The binder covered a patch of a bacterial flavodoxin-like domain-containing protein where a glycine-rich loop leads into a helix beside a strand. This surface mixes exposed backbone and nonpolar side chains with charged neighbours, and the starting design, a 91-residue minibinder, laid its β-sheet across it.

Target sequence: MKILVVYYSETGNTEKIAFAIYDAIRADKEIIKVQDLDHAEGYDLIFFGFPVKEHSVPPEAVAGLKKIPEGQKLAFFSTHGSMRGGIKARQAFEHALGVAAKAKVLGHFGCQGKVSSSLLESLQDKVHHKAWADEAASAFGHPDENDIEDAKRFAAEMISKL

Starting binder sequence: GEILYVEFEVTLRDPNTGVSVYFFLDIDVDTDSVTGSFYNFEEQKWTDFTNISFDELLDLMEDLGILSSEELRQQAERVFEEIKREVEKLR

A model of the two together, with the target as the first chain:
């Protein structure tokens, strides 16, 4: 059994999750940044991670997804700066599925990334946003130890499907 | 009422099968009413729903064949009960 972890990360949030997944794998394993990916043949499972930007997969991650062989078992992980927006959050998820349409996508782990202090202060100044301010405040400091533990559990769950 | 947004993946397993589902939920904090969608990775299918209870969501998943055993249903129910407990804290 041989497993690859591929990731694109701008601020380090997705990278933290990538290393948590990598650390949890108890098989032959490799980890690589998407920009260094040459080809992705010979793996029983690929974990593929990216930050969600403007409700879509970043172009760098799209380029990497296009290198994934037909029929490859694939598991996504992503980080995003907001927990808001049902249908809009789904758009990035659908975009990833569409780019990876030839692969066998087994699952997707999503977690919140760190938000800026100035954004949190803006949200906290608005009375009708009390619940959203609390959600945004909980996003401050993410990925945290609970996100790391959840990512490791996700990795074990995906491997169990092999 | 006040809306809590959550998204999460769950993997349900019994001796014969495994099912992975990704949820996008808007939860009314006062009523526990849910609106949203889920994606079934095994069937590659979306399901949408509006203003249903968590019990109705379980029934919907069972009607669609996702919860094909009592063990799978109990696992999904435990996840939804945990979410309901977290929502209770916001009241």

All structures and binding outcomes here are predictions, with no affinity measurements behind them. Each mutant was made from and compared with the current lead, initially the starting design.

## Mutant 1: S20V

S20V, in the binder's second strand, was expected to reduce affinity. Ser20 had hydrogen-bonded to the target's Lys161, which valine's side chain cannot do. The missing hydroxyl may be the cause, but the mutant could not be placed reliably on the target.

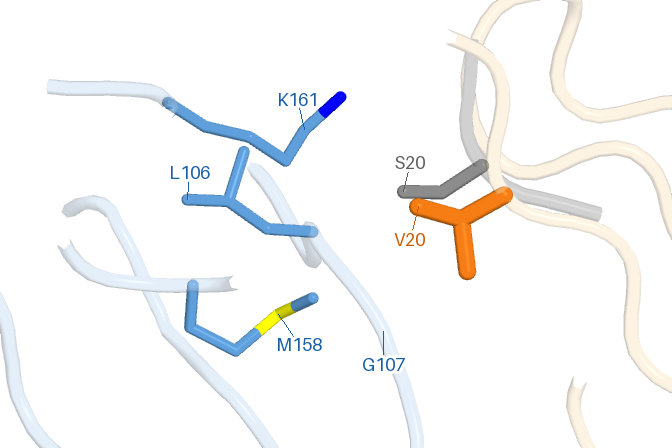
S20V, with the old side chain in gray, the new one in orange and target residues Leu106, Gly107, Met158 and Lys161 in blue. Only one of the repeated predictions is pictured each time, with dashes for its possible hydrogen bonds; the text follows the consensus of the predictions, so the two can differ.

## Mutant 2: I3N and Y39M

Together, I3N and Y39M were expected to reduce affinity sharply. The binder's Ile3 had no lasting contact, whereas its Tyr39, in the third strand, lay against target Phe93 and Leu97. Losing that ring is a plausible cause, though the changes were not separated and no dependable binding pose emerged.

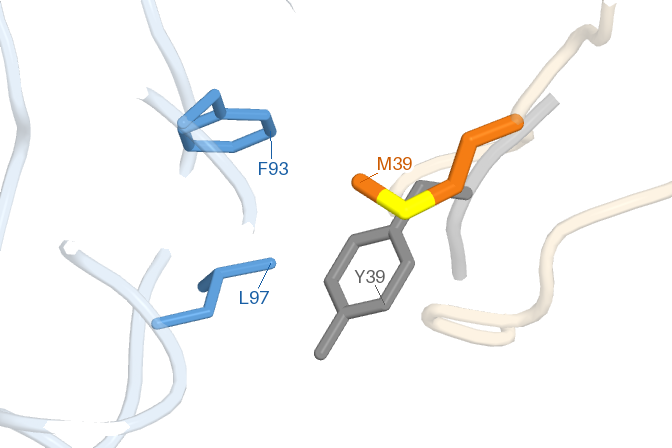
Y39M beside target Phe93 and Leu97.

## Mutant 3: E7D and T11N

The first-strand pair E7D and T11N was expected to enhance affinity greatly, and this mutant became the current lead. Binder Glu7 had grazed target His80 and Ala89; the shorter Asp7 brushed the target's Arg84–Gly86 loop, Ala89 and Val115. Asn11 rested on target Glu157, as threonine had.

The binder shifted, so that its Val6 formed a backbone-to-backbone hydrogen bond with target Gly86 and met Val115. Its Glu9 left the like-charged target Glu157 and settled against Phe154. Better backbone pairing and less repulsion may explain the gain, which neither change can claim alone.

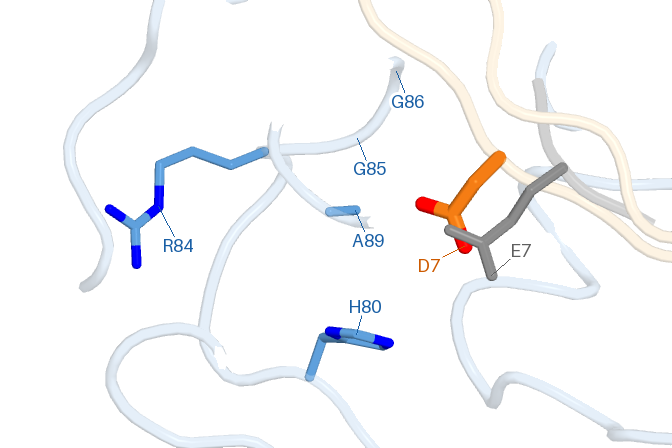
E7D with target His80, Arg84, Gly85, Gly86 and Ala89.

## Mutant 4: R13H and L90W

Combining R13H with L90W lowered the expected affinity. Binder Arg13 had made a salt bridge with target Glu157 and a hydrogen bond to Ser160, while the shorter, mostly neutral histidine merely leaned on Glu157 and Lys161. Trp90, in the binder's second helix, found new contacts with target Ala131 and Glu135, but the pose moved and the backbone bond to target Gly86 broke. The losses apparently outweighed the added packing and new hydrogen bonds elsewhere.

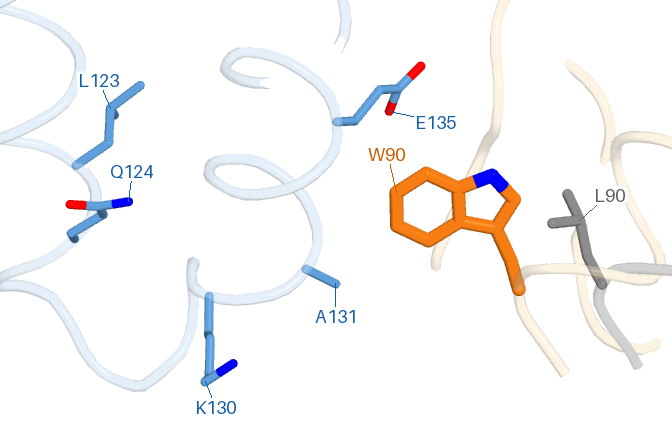
L90W near target Leu123, Lys130, Ala131 and Glu135.

## Mutant 5: V6I

V6I added just one carbon to the first strand, yet was expected to reduce affinity. Isoleucine kept neither valine's backbone bond to target Gly86 nor its packing against Val115, and binder Asp26 let go of target Ile87. The extra bulk may have kept the strand from seating against the loop.

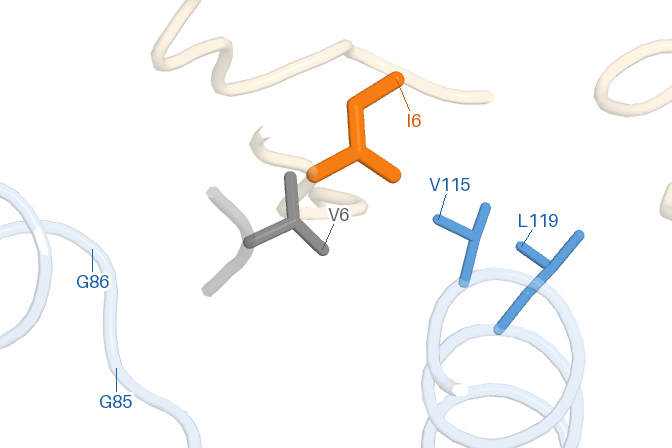
V6I with target Gly85, Gly86, Val115 and Leu119.

## Mutant 6: F24G and L90M

A large reduction in affinity was expected from F24G with L90M, and the binder's position became uncertain. Its second-strand Phe24 had covered target Gly86, Ala89, Arg90 and Phe93, while its Leu90 had no regular partner. Glycine removes that cover and tends to destabilize strands, making F24G the likelier culprit.

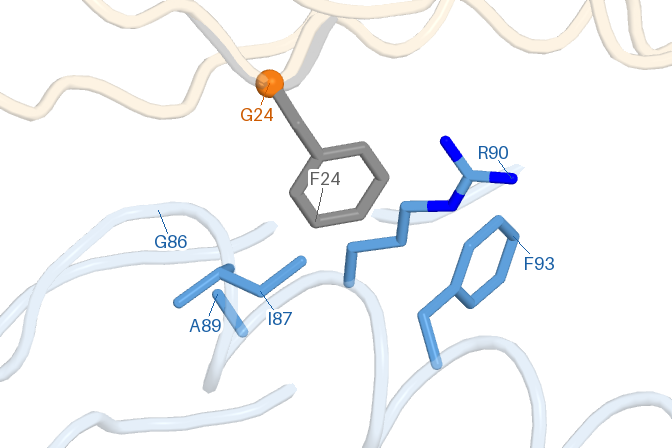
F24G facing target Gly86, Ile87, Ala89, Arg90 and Phe93.

## Mutant 7: D26I and W46Q

D26I and W46Q were expected to reduce affinity severely, leaving no trustworthy model of the complex. Binder Asp26 had hydrogen-bonded to the backbone of target Ile87, and Trp46, in the binder's fourth strand, had spread over target Arg90, Phe93 and Glu94. Isoleucine's side chain cannot make that bond and glutamine lacks a broad aromatic face, so either could have hurt.

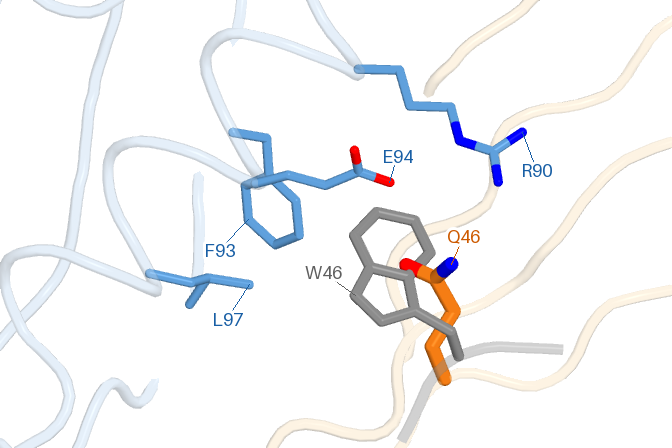
W46Q opposite target Arg90, Phe93, Glu94 and Leu97.

## Mutant 8: V6I, W46F and Q75E

With V6I, W46F and Q75E together, expected affinity fell steeply. Binder Phe46 kept tryptophan's partners and added target Leu97, and Glu75 formed a new salt bridge with target Lys126. However, the binder moved: its Ile6 lay against target Lys130, Ala131 and Trp132, and the hydrogen bonds to target Gly86 and Ile87 disappeared. That loss echoed V6I alone, though the larger penalty cannot be assigned to one change.

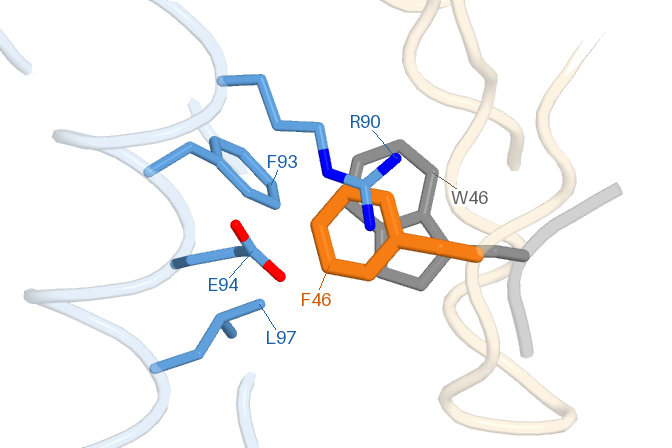
W46F with target Arg90, Phe93, Glu94 and Leu97.

## Mutant 9: L4Y

L4Y, early in the first strand, was expected to reduce affinity. Leucine had only skimmed target Leu123, and tyrosine found no stable partner. The effect was probably indirect, since the binder shifted and lost both Val6's bond to target Gly86 and Glu9's contact with target Phe154.

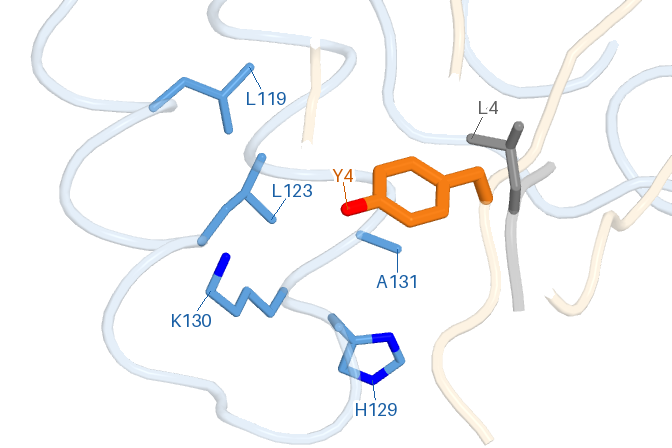
L4Y near target Leu119, Leu123, His129, Lys130 and Ala131.

## Mutant 10: L4V, R13G and L90R

Reduced affinity was expected for L4V, R13G and L90R combined. Binder Val4 lost leucine's faint contact, and the binder's new Arg90 scarcely reached target Asp134. Gly13 gave up arginine's links to target Glu157 and Ser160. Both mutants lacking Arg13 thus fared worse, but each carried other changes, so its importance remained uncertain.

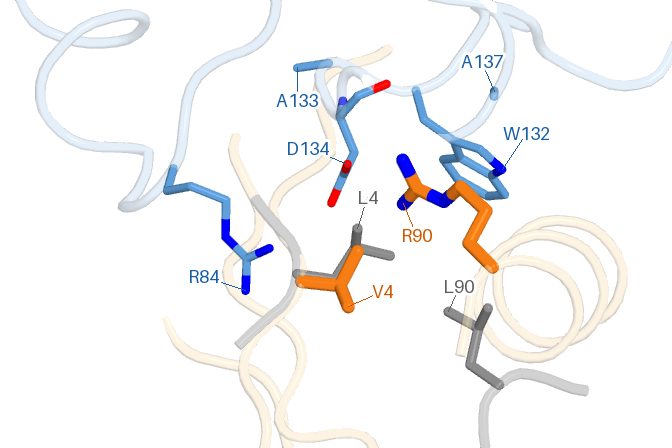
L90R and L4V, with the old binder laid onto the new pose, near target Arg84, Trp132 and Asp134.

## Mutant 11: Q75E

On its own, Q75E was expected to reduce affinity. Neither glutamine nor glutamate at this second-helix position engaged the target consistently. The pose changed and the hydrogen bonds to target Gly86 and Ile87 were lost, but the contacts do not explain why.

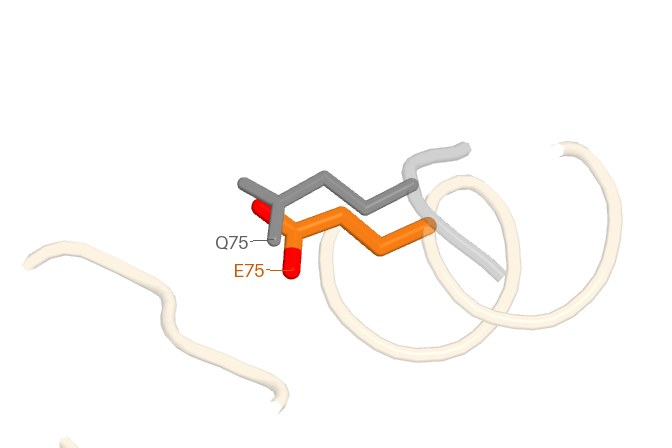
Q75E, with no target residue close enough to draw.

## Mutant 12: L4D and Y22Q

Pairing L4D with Y22Q was expected to reduce affinity greatly. Binder Tyr22 had spanned target Phe93 and His108; glutamine hydrogen-bonded to His108 but no longer reached Phe93. Asp4 made no lasting contact, and binder Val6 lost its hold on target Gly86 and Val115. Both the missing ring and a charge replacing a nonpolar strand residue could have contributed.

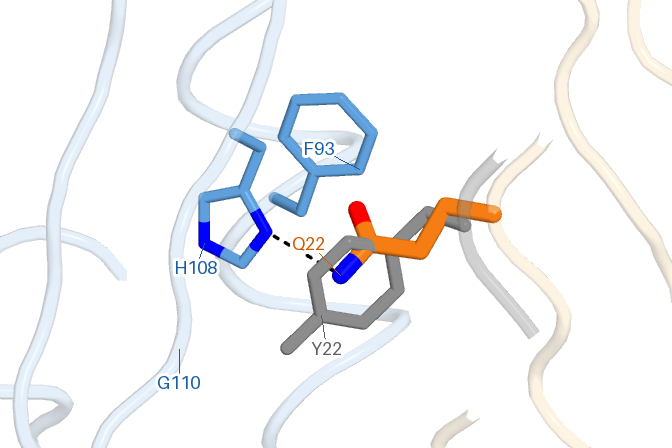
Y22Q beside target Phe93, His108 and Gly110.

## Mutant 13: E9T

The single change E9T was expected to reduce affinity. Binder Glu9 had hydrogen-bonded to the backbone of target His108 and rested against Phe154. In the shifted pose, the shorter threonine only grazed target Ala89 and Gln112, and the bond to target Gly86 was gone. A new hydrogen bond from binder Asn11 to target His108 apparently did not compensate.

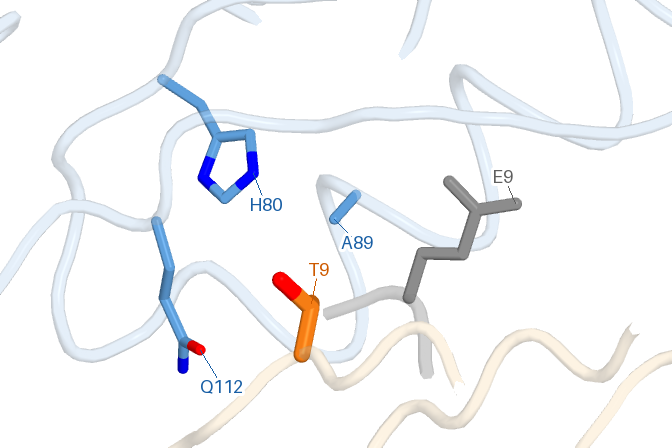
E9T, with the old binder laid onto the new pose, near target His80, Ala89 and Gln112.

## Mutant 14: G18S, W46F and L90K

G18S, W46F and L90K together were expected to enhance affinity, and all were carried into the current lead. Binder Ser18 hydrogen-bonded to target Lys161, where glycine had offered no steady contact. Phe46 again added target Leu97 to its packing against Arg90, Phe93 and Glu94, suggesting that a wholly nonpolar ring suits this helix. The binder's Lys90, like the leucine before it, stayed unengaged. The credit cannot be divided among these changes.

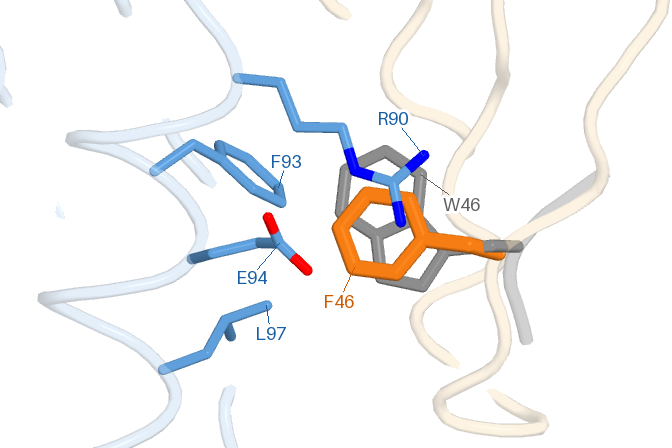
W46F against target Arg90, Phe93, Glu94 and Leu97.

## Mutant 15: E9V

Enhanced affinity was expected from E9V, which joined the current lead. Glutamate had touched target Gly107 and Phe154 and bonded to the backbone of His108. As the binder repositioned, Val9 nestled against target His108 and formed a backbone-to-backbone hydrogen bond with His128. Threonine has nearly the same shape but had fared worse in the previous lead, so valine's nonpolar character may have mattered more than its size.

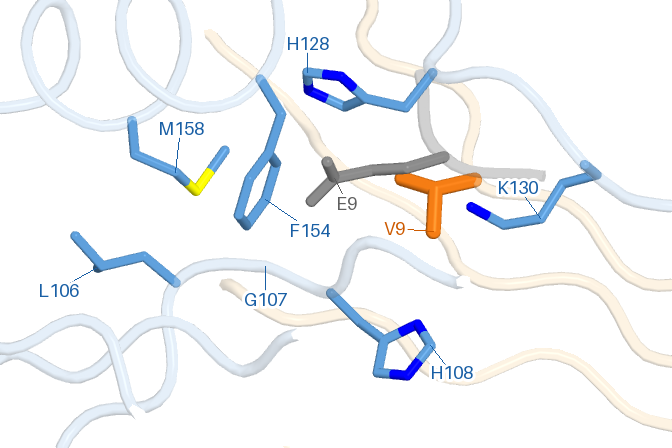
E9V among target Gly107, His108, His128 and Phe154.

## Mutant 16: V6I, D7E and K90L

V6I with the reversions D7E and K90L was expected to reduce affinity sharply. Binder Ile6 lost valine's bond to target Gly86 and its contact with Trp132. Glu7 only brushed target His80 and Ala89, whereas aspartate had sat against Ala89, and binder position 90 remained free. The binder's Asp26 also parted from target Ile87. The pattern resembled the other V6I mutants, although the reversions may have added to the cost.

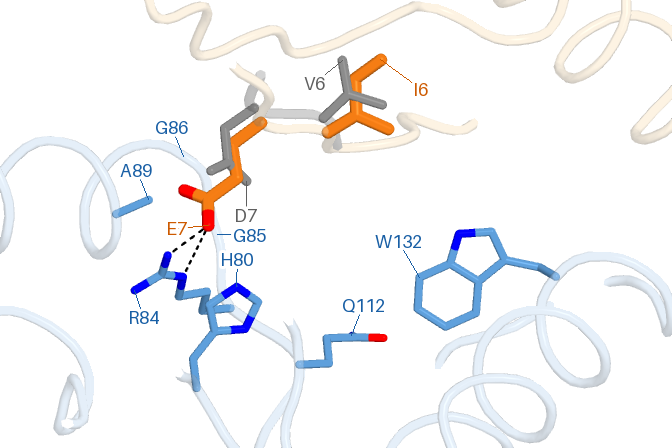
D7E and V6I near target His80, Gly86, Ala89 and Trp132.

## The final design

Mutant 15 was the best overall, with a predicted affinity far above that of the start. It carried E7D, E9V, T11N, G18S, W46F and L90K.

Final binder sequence: GEILYVDFVVNLRDPNTSVSVYFFLDIDVDTDSVTGSFYNFEEQKFTDFTNISFDELLDLMEDLGILSSEELRQQAERVFEEIKREVEKKR

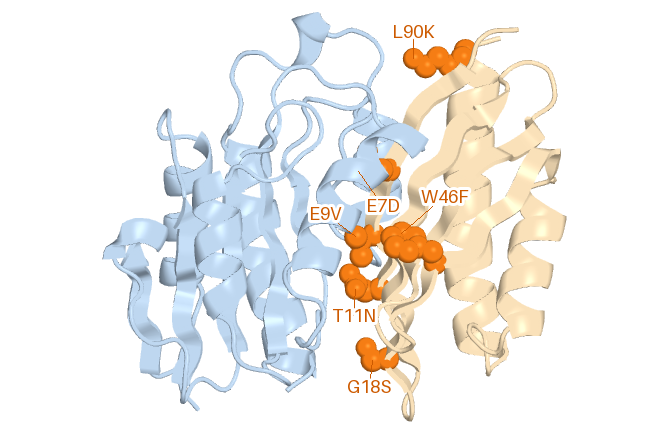
The final complex, with the target in pale blue, the binder in pale orange and side chains that differ from the start as orange spheres.

## What this target wants

The predictions favor an aromatic sheet face around target Phe93, supplied by binder Tyr22, Phe24, Tyr39 and Phe46, with Phe41 in an adjoining loop. Polar side chains suit the rim: binder Ser37 and Asp48 met target Arg90, and binder Ser20 and Glu42 met target Lys161. The binder's second helix added Val79 against target Leu123, and Glu82, Glu86 and Lys89 as partners for target serines.

They also favor close contact with the backbone of the target's loops. Binder Val6 bonded to target Gly86, Asp26 to Ile87, Val9 to His128 and Asn11 to Lys126. Compact first-strand side chains went with this fit: valine at binder positions 6 and 9, aspartate at 7 and asparagine at 11.

The models argue against replacing the central rings with nonaromatic residues, removing the hydroxyl at binder position 20, adding bulk at 4 or 6, or placing threonine at 9 or glutamate at 75. In these predictions, new contacts elsewhere never made up for losing the backbone bond to target Gly86.